Target, a bacterial DUF433 domain-containing protein: MDWKKYIHSDPEILMGKPVVKGTRLAVDFLVGLFAAGWTEQQVLDNYPSLTTESLRAVFAYVAECMRDESLFVVPA

Starting binder, a 75-residue minibinder: MSEEEERELRRLAEQLEKIFKALQNLKGTFEDEDIDKLFEFLKKRLRKFEKRVEKFGDFPEEEKEKIEEMYEALQ

Predicted complex (target, then binder):
């Protein structure tokens, strides 16, 4: 899937961390919810601005980061 | 190994573990080609990480074992 439709970085939003477009929800935060045991439905219920497709884009973005050996969290 | 290299490796290990936990919790409930790709790339990253830390005999053994366990769990 084309994650670039859903994920972007803006220096004015969370200091340039990758986020879901139109939100302040960072990729690393959302991955952390799943790591803590949240289901897709729990995430969608608690963050109504997200869709199944935007969540799939989060993991497509992470997959590209893993392929390119880059970090998906912007360190200081 | 320098303190900066150790700090970088620890940060990377934390990221790999977070991704691993997320994927383990999504297994069987979130079917997507991109999830399948992430599993394959994570396996490769864990193997590369393991080889990288083998060169540094002073990296914590507990952390090395955790990486090995994650790699075996993905097989």
């Amino acid at each position: 899937m084309d994650w670039k439709k859903y994920i972007h970085s803006d220096p004015e939003i969370l200091m340039g961390k990758p986020v879901v477009k139109g939100t302040r929800l960072a990729v690393d935060f959302l991955v952390g919810l799943f790591a803590a045991g949240w289901t897709e439905q729990q995430v969608l219920d608690n963050y109504p601005s997200l869709t199944t497709e935007s969540l799939r884009a989060v993991f497509a973005y992470v997959a590209e980061c893993m392929r390119d050996e880059s970090l998906f969290v912007v360190p200081a | 190994m320098s303190e900066e290299e150790e700090r970088e490796l620890r940060r990377l290990a934390e990221q790999l573990e977070k991704i691993f936990k997320a994927l383990q919790n999504l297994k069987g409930t979130f079917e997507d080609e991109d999830i399948d790709k992430l599993f394959e790339f994570l396996k490769k990253r864990l193997r590369k990480f393991e080889k990288r830390v083998e060169k540094f005999g002073d990296f914590p053994e507990e952390e090395k074992e955790k990486i090995e366990e994650m790699y075996e769990a993905l097989q």

The binder's first two helices and their connecting loop cover a largely hydrophobic site on the target, including Phe34, Phe59, Met66 and Phe72, with charged Arg56 and Glu69 alongside. All structures and outcomes here are model predictions, and experiments might show otherwise. Each trial mutates the current lead and is compared with it.

Trial 1. Do Lys21Glu and Phe41Tyr make the binder–target association less stable?

Result: No, predicted stability is about the same, and the starting binder remains the current lead. On helix 1, position 21 touches the target's Ala35 with either charge. On helix 2, tyrosine preserves the aromatic ring lying against the target's Ala63, Met66 and Arg67.

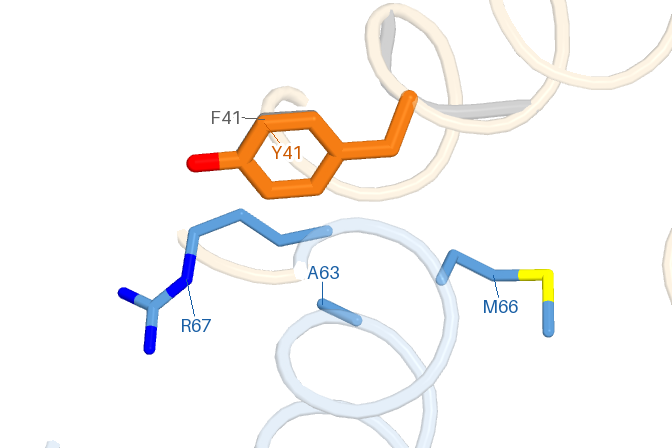
Phe41Tyr beside the target's Ala63, Met66 and Arg67, with the old side chain gray, the new one orange and target residues blue. Each close-up shows one of several predicted models, with close polar atoms joined by dashes; a bond that most other predictions lack is treated as absent in the text.

Trial 2. What happens to affinity when Asp32Thr and Leu38Ala are introduced?

Result: Predicted affinity rises, and both mutations are kept. Loop position 32 gives up its salt bridge to the target's Arg56 but still touches it. On helix 2, alanine retains only the target's Ala63, leaving Phe59, Val62 and Met66. The binder's Ala22 and Leu23 now reach Phe59, so removing bulk may let helix 1 settle closer.

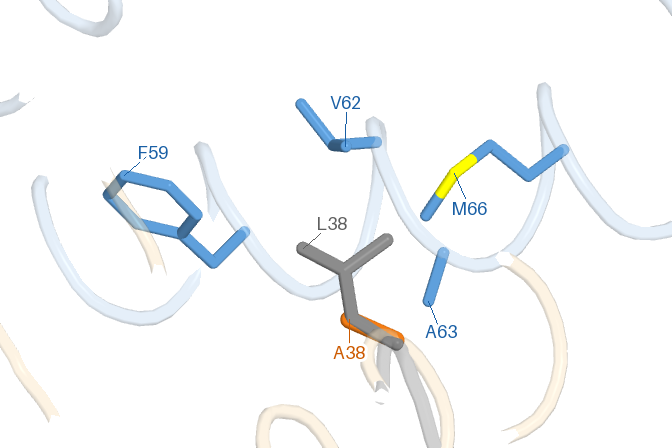
Leu38Ala with the target's Phe59, Val62, Ala63 and Met66.

Trial 3. Could Leu12Gln and Lys37Glu cost the binder some of its grip?

Result: Yes, the modelled grip loosens. Position 12 on helix 1 gains contact with the target's Leu71, while position 37 on helix 2 stays peripheral. The cost may lie elsewhere, as the binder's Ala22 leaves the target's Phe59.

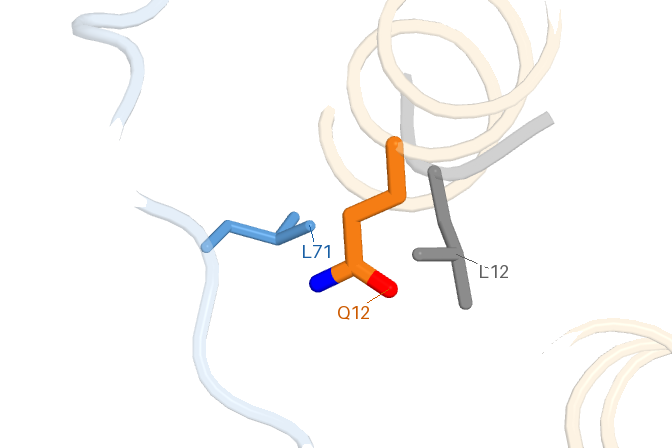
Leu12Gln near the target's Leu71.

Trial 4. Could Leu26Val and Leu42Ala boost binding?

Result: No, they are predicted to reduce it. Val26 on helix 1 still meets the target's Phe34 and Phe59, and Ala42 on helix 2 still meets Met66. However, the binder's Asp34 and Arg45 lose hydrogen bonds to the target backbone, suggesting that helix 2 shifts.

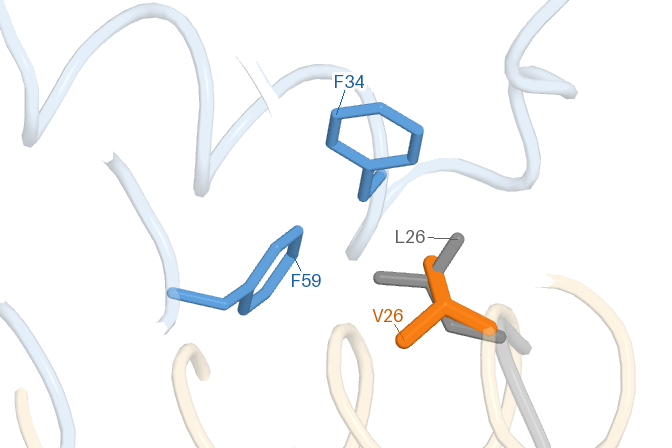
Leu26Val against the target's Phe34 and Phe59.

Trial 5. Do Asn25His and Lys37Asp leave binding unchanged?

Result: No, computed binding goes down sharply. Asn25 on helix 1 hydrogen-bonds to the target backbone at Phe34 and Trp38. Histidine trades the Phe34 bond for one to Gly37, and its ring may fit this turn poorly. The binder's Asp37 only grazes the target, though its charge reversal could also matter.

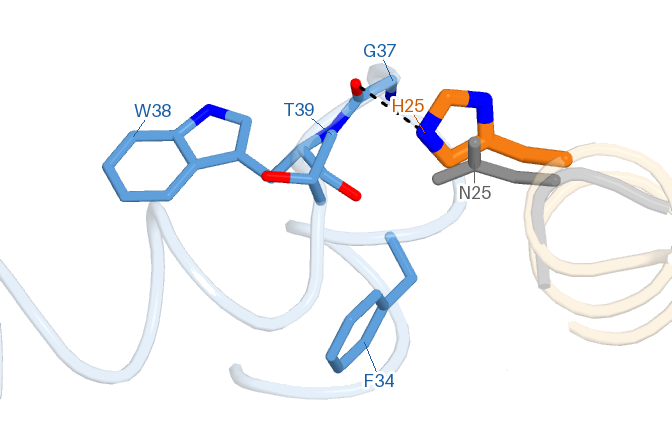
Asn25His beside the target's Phe34, Gly37, Trp38 and Thr39.

Trial 6. Leu23Trp with Phe41Gln: good idea or bad idea for binding?

Result: Bad idea, by prediction, as binding drops steeply. Leu23 on helix 1 rests against the target's Phe59, whereas tryptophan finds no stable contact, perhaps for lack of room. The binder's Gln41 keeps the target's Met66 and Arg67 but loses Ala63.

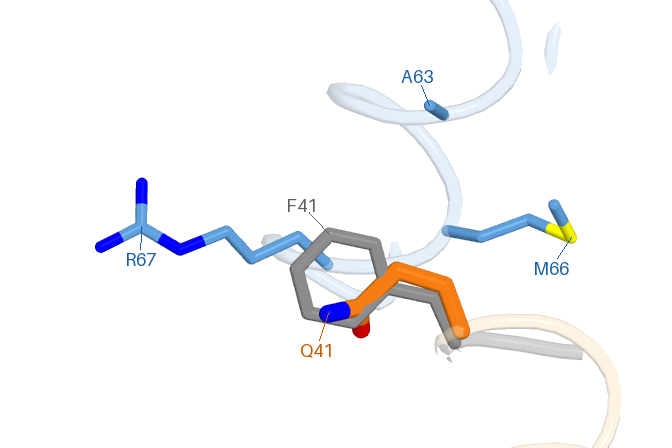
Phe41Gln with the target's Ala63, Met66 and Arg67.

Trial 7. Do Leu12Gln, Leu26Val and Arg45Gln make the association less stable?

Result: No, it is predicted to become more stable, and all three join the current lead. The binder's Gln12 reaches the target's Phe72, and Val26 holds Phe34 and Phe59. On helix 2, Gln45 loses the target's Glu69 but keeps the hydrogen bond to Met66's backbone. The first two mutations appeared in unsuccessful pairs, so Arg45Gln or the combination may be responsible.

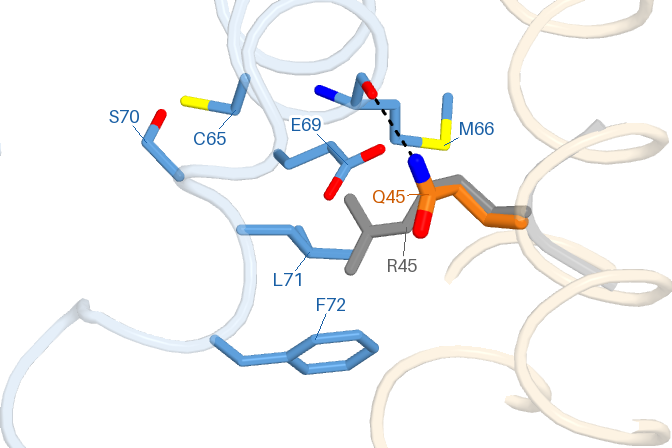
Arg45Gln near the target's Met66 and Glu69.

Trial 8. What happens to affinity with Leu16Ala and Ile19Ser?

Result: Predicted affinity falls a long way. On helix 1, Leu16 covers the target's Phe72, and Ile19 sits among Val62, Met66 and Leu71. Their replacements merely brush the surface, probably leaving this hydrophobic patch underfilled.

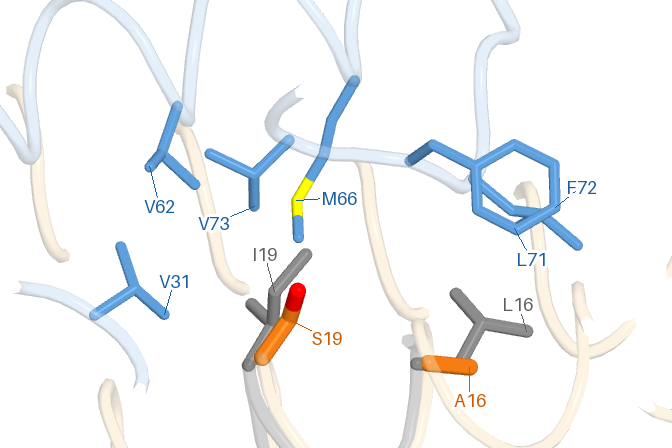
Leu16Ala and Ile19Ser facing the target's Val62, Met66, Leu71 and Phe72.

Trial 9. Could Lys18Ile and Ile35Val weaken the binder's grip?

Result: Yes, the computed grip weakens. Lys18 on helix 1 lies along the target's Val31 and Gly32, a surface that shorter, branched isoleucine hardly reaches. Val35 on helix 2 still contacts the target's Phe59, but the binder's Ala22 no longer does.

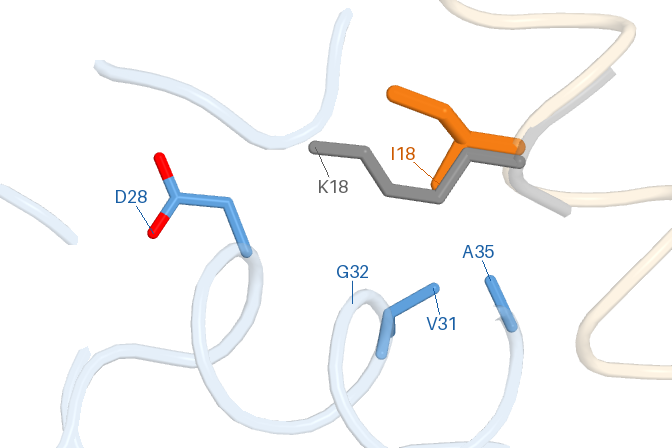
Lys18Ile near the target's Val31, Gly32 and Ala35.

Trial 10. Could Leu16Tyr and Phe41Met strengthen binding?

Result: No, the model expects weaker binding. The binder's Tyr16 adds the target's Leu71 to its Phe72 contact, and Met41 keeps phenylalanine's partners. The binder's Ala38 loses the target's Ala63, but the contacts offer no clear explanation.

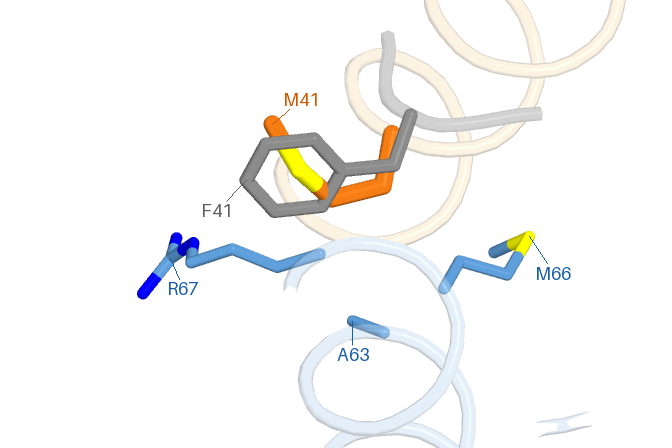
Phe41Met against the target's Ala63, Met66 and Arg67.

Trial 11. Do Lys18Thr, Asp34Glu and Phe41Gln leave binding unchanged?

Result: Yes, predicted binding is about level, so the current lead stands. On helix 2, Glu34 exchanges a hydrogen bond to the target's Met1 backbone for a salt bridge with Arg56, possibly offsetting Thr18's fainter contact. The binder's Gln41 keeps phenylalanine's partners here, which points toward Leu23Trp as the larger problem in trial 6.

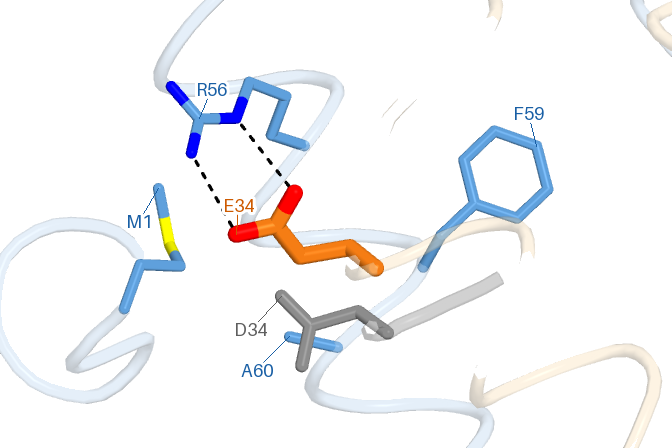
Asp34Glu with the target's Met1, Arg56, Phe59 and Ala60.

Trial 12. Are Gln12Asp and Leu42Phe a good idea for binding?

Result: No, modelled binding drops. The binder's position 12 moves from the target's Phe72 to Leu71, placing a charge beside hydrophobic residues. Phe42 still meets the target's Met66, but its bulk may disturb the binder's Ile19, which loses the target's Val62.

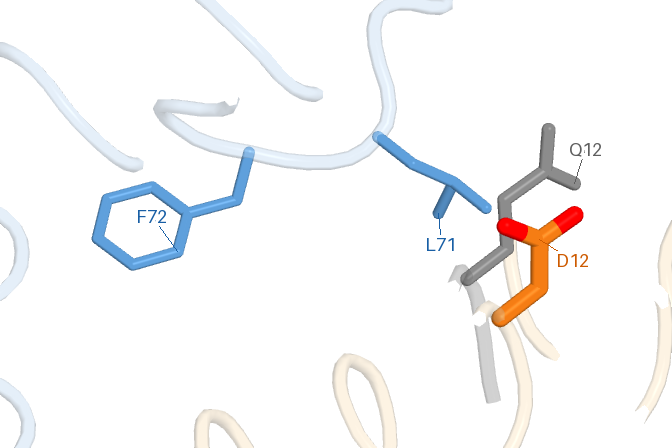
Gln12Asp near the target's Leu71 and Phe72.

Trial 13. Do Asp34Glu, Ile35Val and Leu42Ala destabilize the association?

Result: Yes, predicted stability declines. The binder's Glu34 again pairs with the target's Arg56, while Val35 and Ala42 retain Phe59 and Met66. Yet the binder's Ile19 and Ala22 lose the target's Val62 and Phe59, respectively. The salt bridge apparently cannot make up for thinner hydrophobic packing.

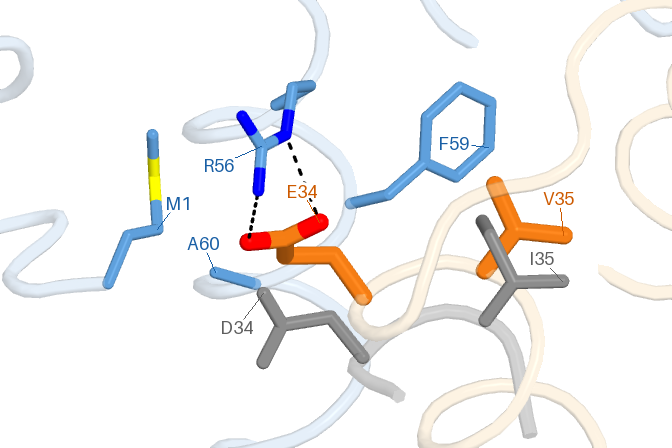
Asp34Glu and Ile35Val beside the target's Met1, Arg56, Phe59 and Ala60.

Trial 14. What happens to affinity when Leu16Phe and Ala22Ile are introduced?

Result: Predicted affinity plunges. The model cannot place the binder reliably, so the new contacts are unknown. In the current lead, Leu16 touches the target's Phe72, while Ala22 on helix 1 nestles against Phe34, Ala35 and Phe59, where isoleucine may not fit.

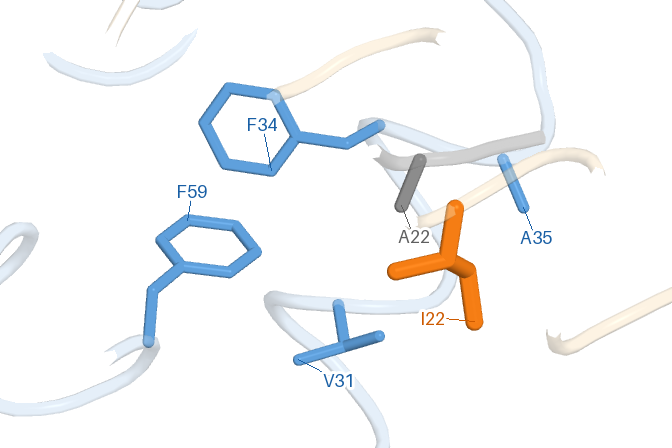
Ala22Ile with the target's Val31, Phe34, Ala35 and Phe59.

Trial 15. Could Gln15Ile and Phe30Met cost the binder some grip?

Result: No, the modelled grip tightens, and both mutations are carried forward. On helix 1, Gln15 only skims the target's Leu71 and Phe72, whereas isoleucine presses against both, plausibly a better hydrophobic match. In the loop, Met30 keeps the target's Glu40, Arg56 and Phe59 but releases Phe34 and Leu55. The binder's Gln45 also gains a hydrogen bond to the target's Glu69. Neither mutation is tested alone.

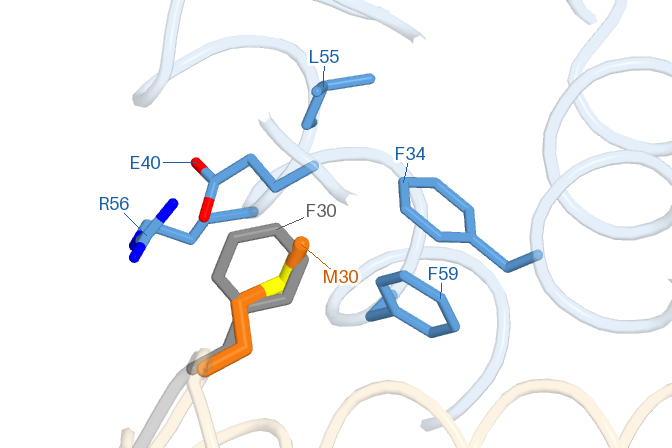
Phe30Met among the target's Phe34, Glu40, Leu55, Arg56 and Phe59.

Trial 16. Could Arg11Val, Asn25Met and Phe41His boost binding?

Result: No, they are expected to reduce it. On helix 1, Val11 loses arginine's hydrogen bond to the target's Phe72 backbone, and Met25 loses asparagine's bonds to Phe34 and Trp38. The binder's His41 keeps the existing contacts, so the missing hydrogen bonds are the likelier cause.

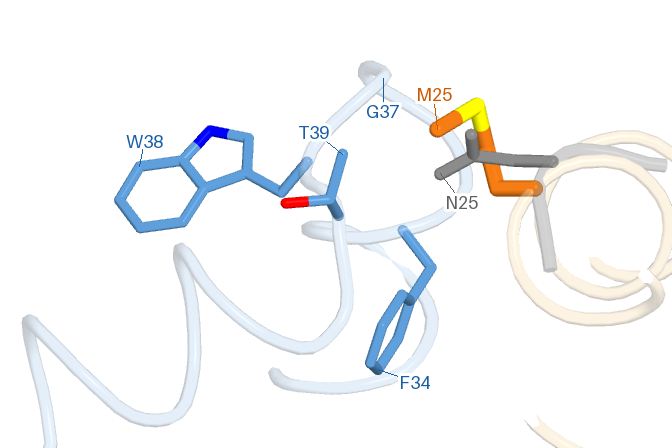
Asn25Met beside the target's Phe34, Gly37, Trp38 and Thr39.

Trial 17. Do Lys18Arg, Val26Ile and Ile35Val leave binding unchanged?

Result: Yes, computed binding is roughly unchanged, and the current lead stays. The binder's Arg18, long like lysine, spans the target's Val31 and Gly32. Ile26 keeps the target's Phe34 and Phe59, its extra carbon perhaps compensating as Val35 recedes from Phe59.

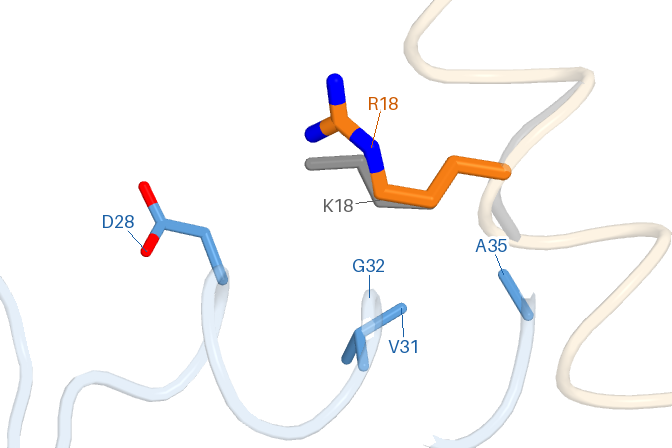
Lys18Arg along the target's Val31 and Gly32.

Trial 18. Ala22Tyr with Arg52Asn: good idea or bad idea for binding?

Result: Bad idea, according to the model, with a severe drop and no dependable bound arrangement. Arg52 on helix 2 has only glancing contact with the target's Phe72. The stronger suspect is tyrosine crowding the target's Phe34, Ala35 and Phe59, as isoleucine may do in trial 14.

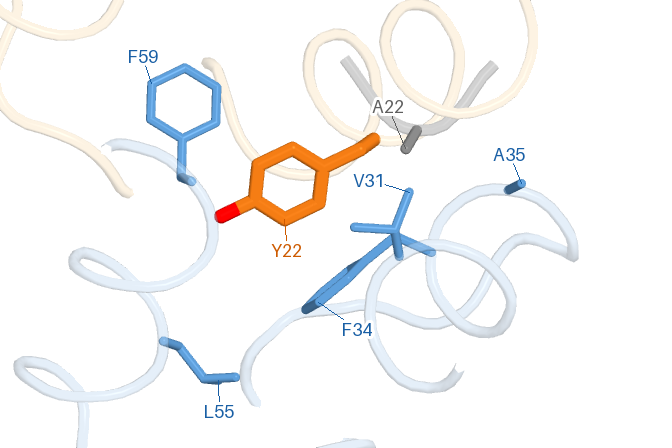
Ala22Tyr with the target's Phe34, Ala35, Leu55 and Phe59.

The best design comes from trial 15 and carries Leu12Gln, Gln15Ile, Leu26Val, Phe30Met, Asp32Thr, Leu38Ala and Arg45Gln. It is predicted to bind far better than the starting binder, with a confidently modelled interface.

Final binder: MSEEEERELRRQAEILEKIFKALQNVKGTMETEDIDKAFEFLKKQLRKFEKRVEKFGDFPEEEKEKIEEMYEALQ

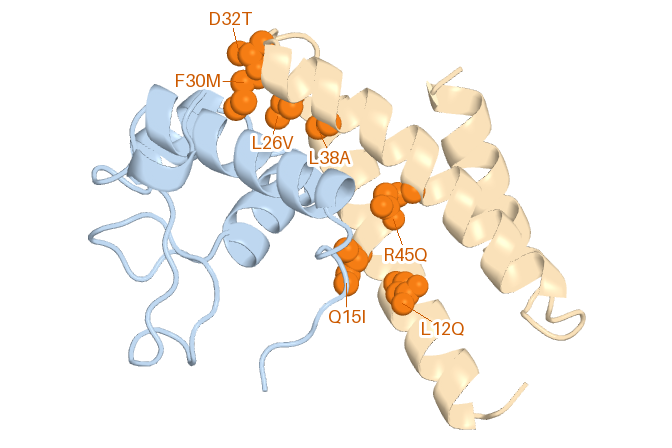
The final complex, with the target pale blue, the binder pale orange and side chains that differ from the start as orange spheres.

The predictions favor hydrophobic side chains sized to fit. Binder positions 15, 16 and 19 do well with leucine or isoleucine against the target's Val62, Met66, Leu71 and Phe72. Around the target's Phe59, the preferred binder has alanine at 22 and 38 and medium-sized nonpolar residues at 23, 26, 30 and 35. Leucine at 42 suits the target's Met66.

At the edges, the predictions favor a long side chain at binder position 18, and Arg11, Asn25 and Gln45 hydrogen-bonding to the target backbone. Position 41 tolerates some variety, and a salt bridge to the target's Arg56 appears optional. They disfavor bulk at binder positions 22 and 23, shrinking 16 and 19 together, and replacing Asn25, though each of these lessons rests on mutations tested in combination.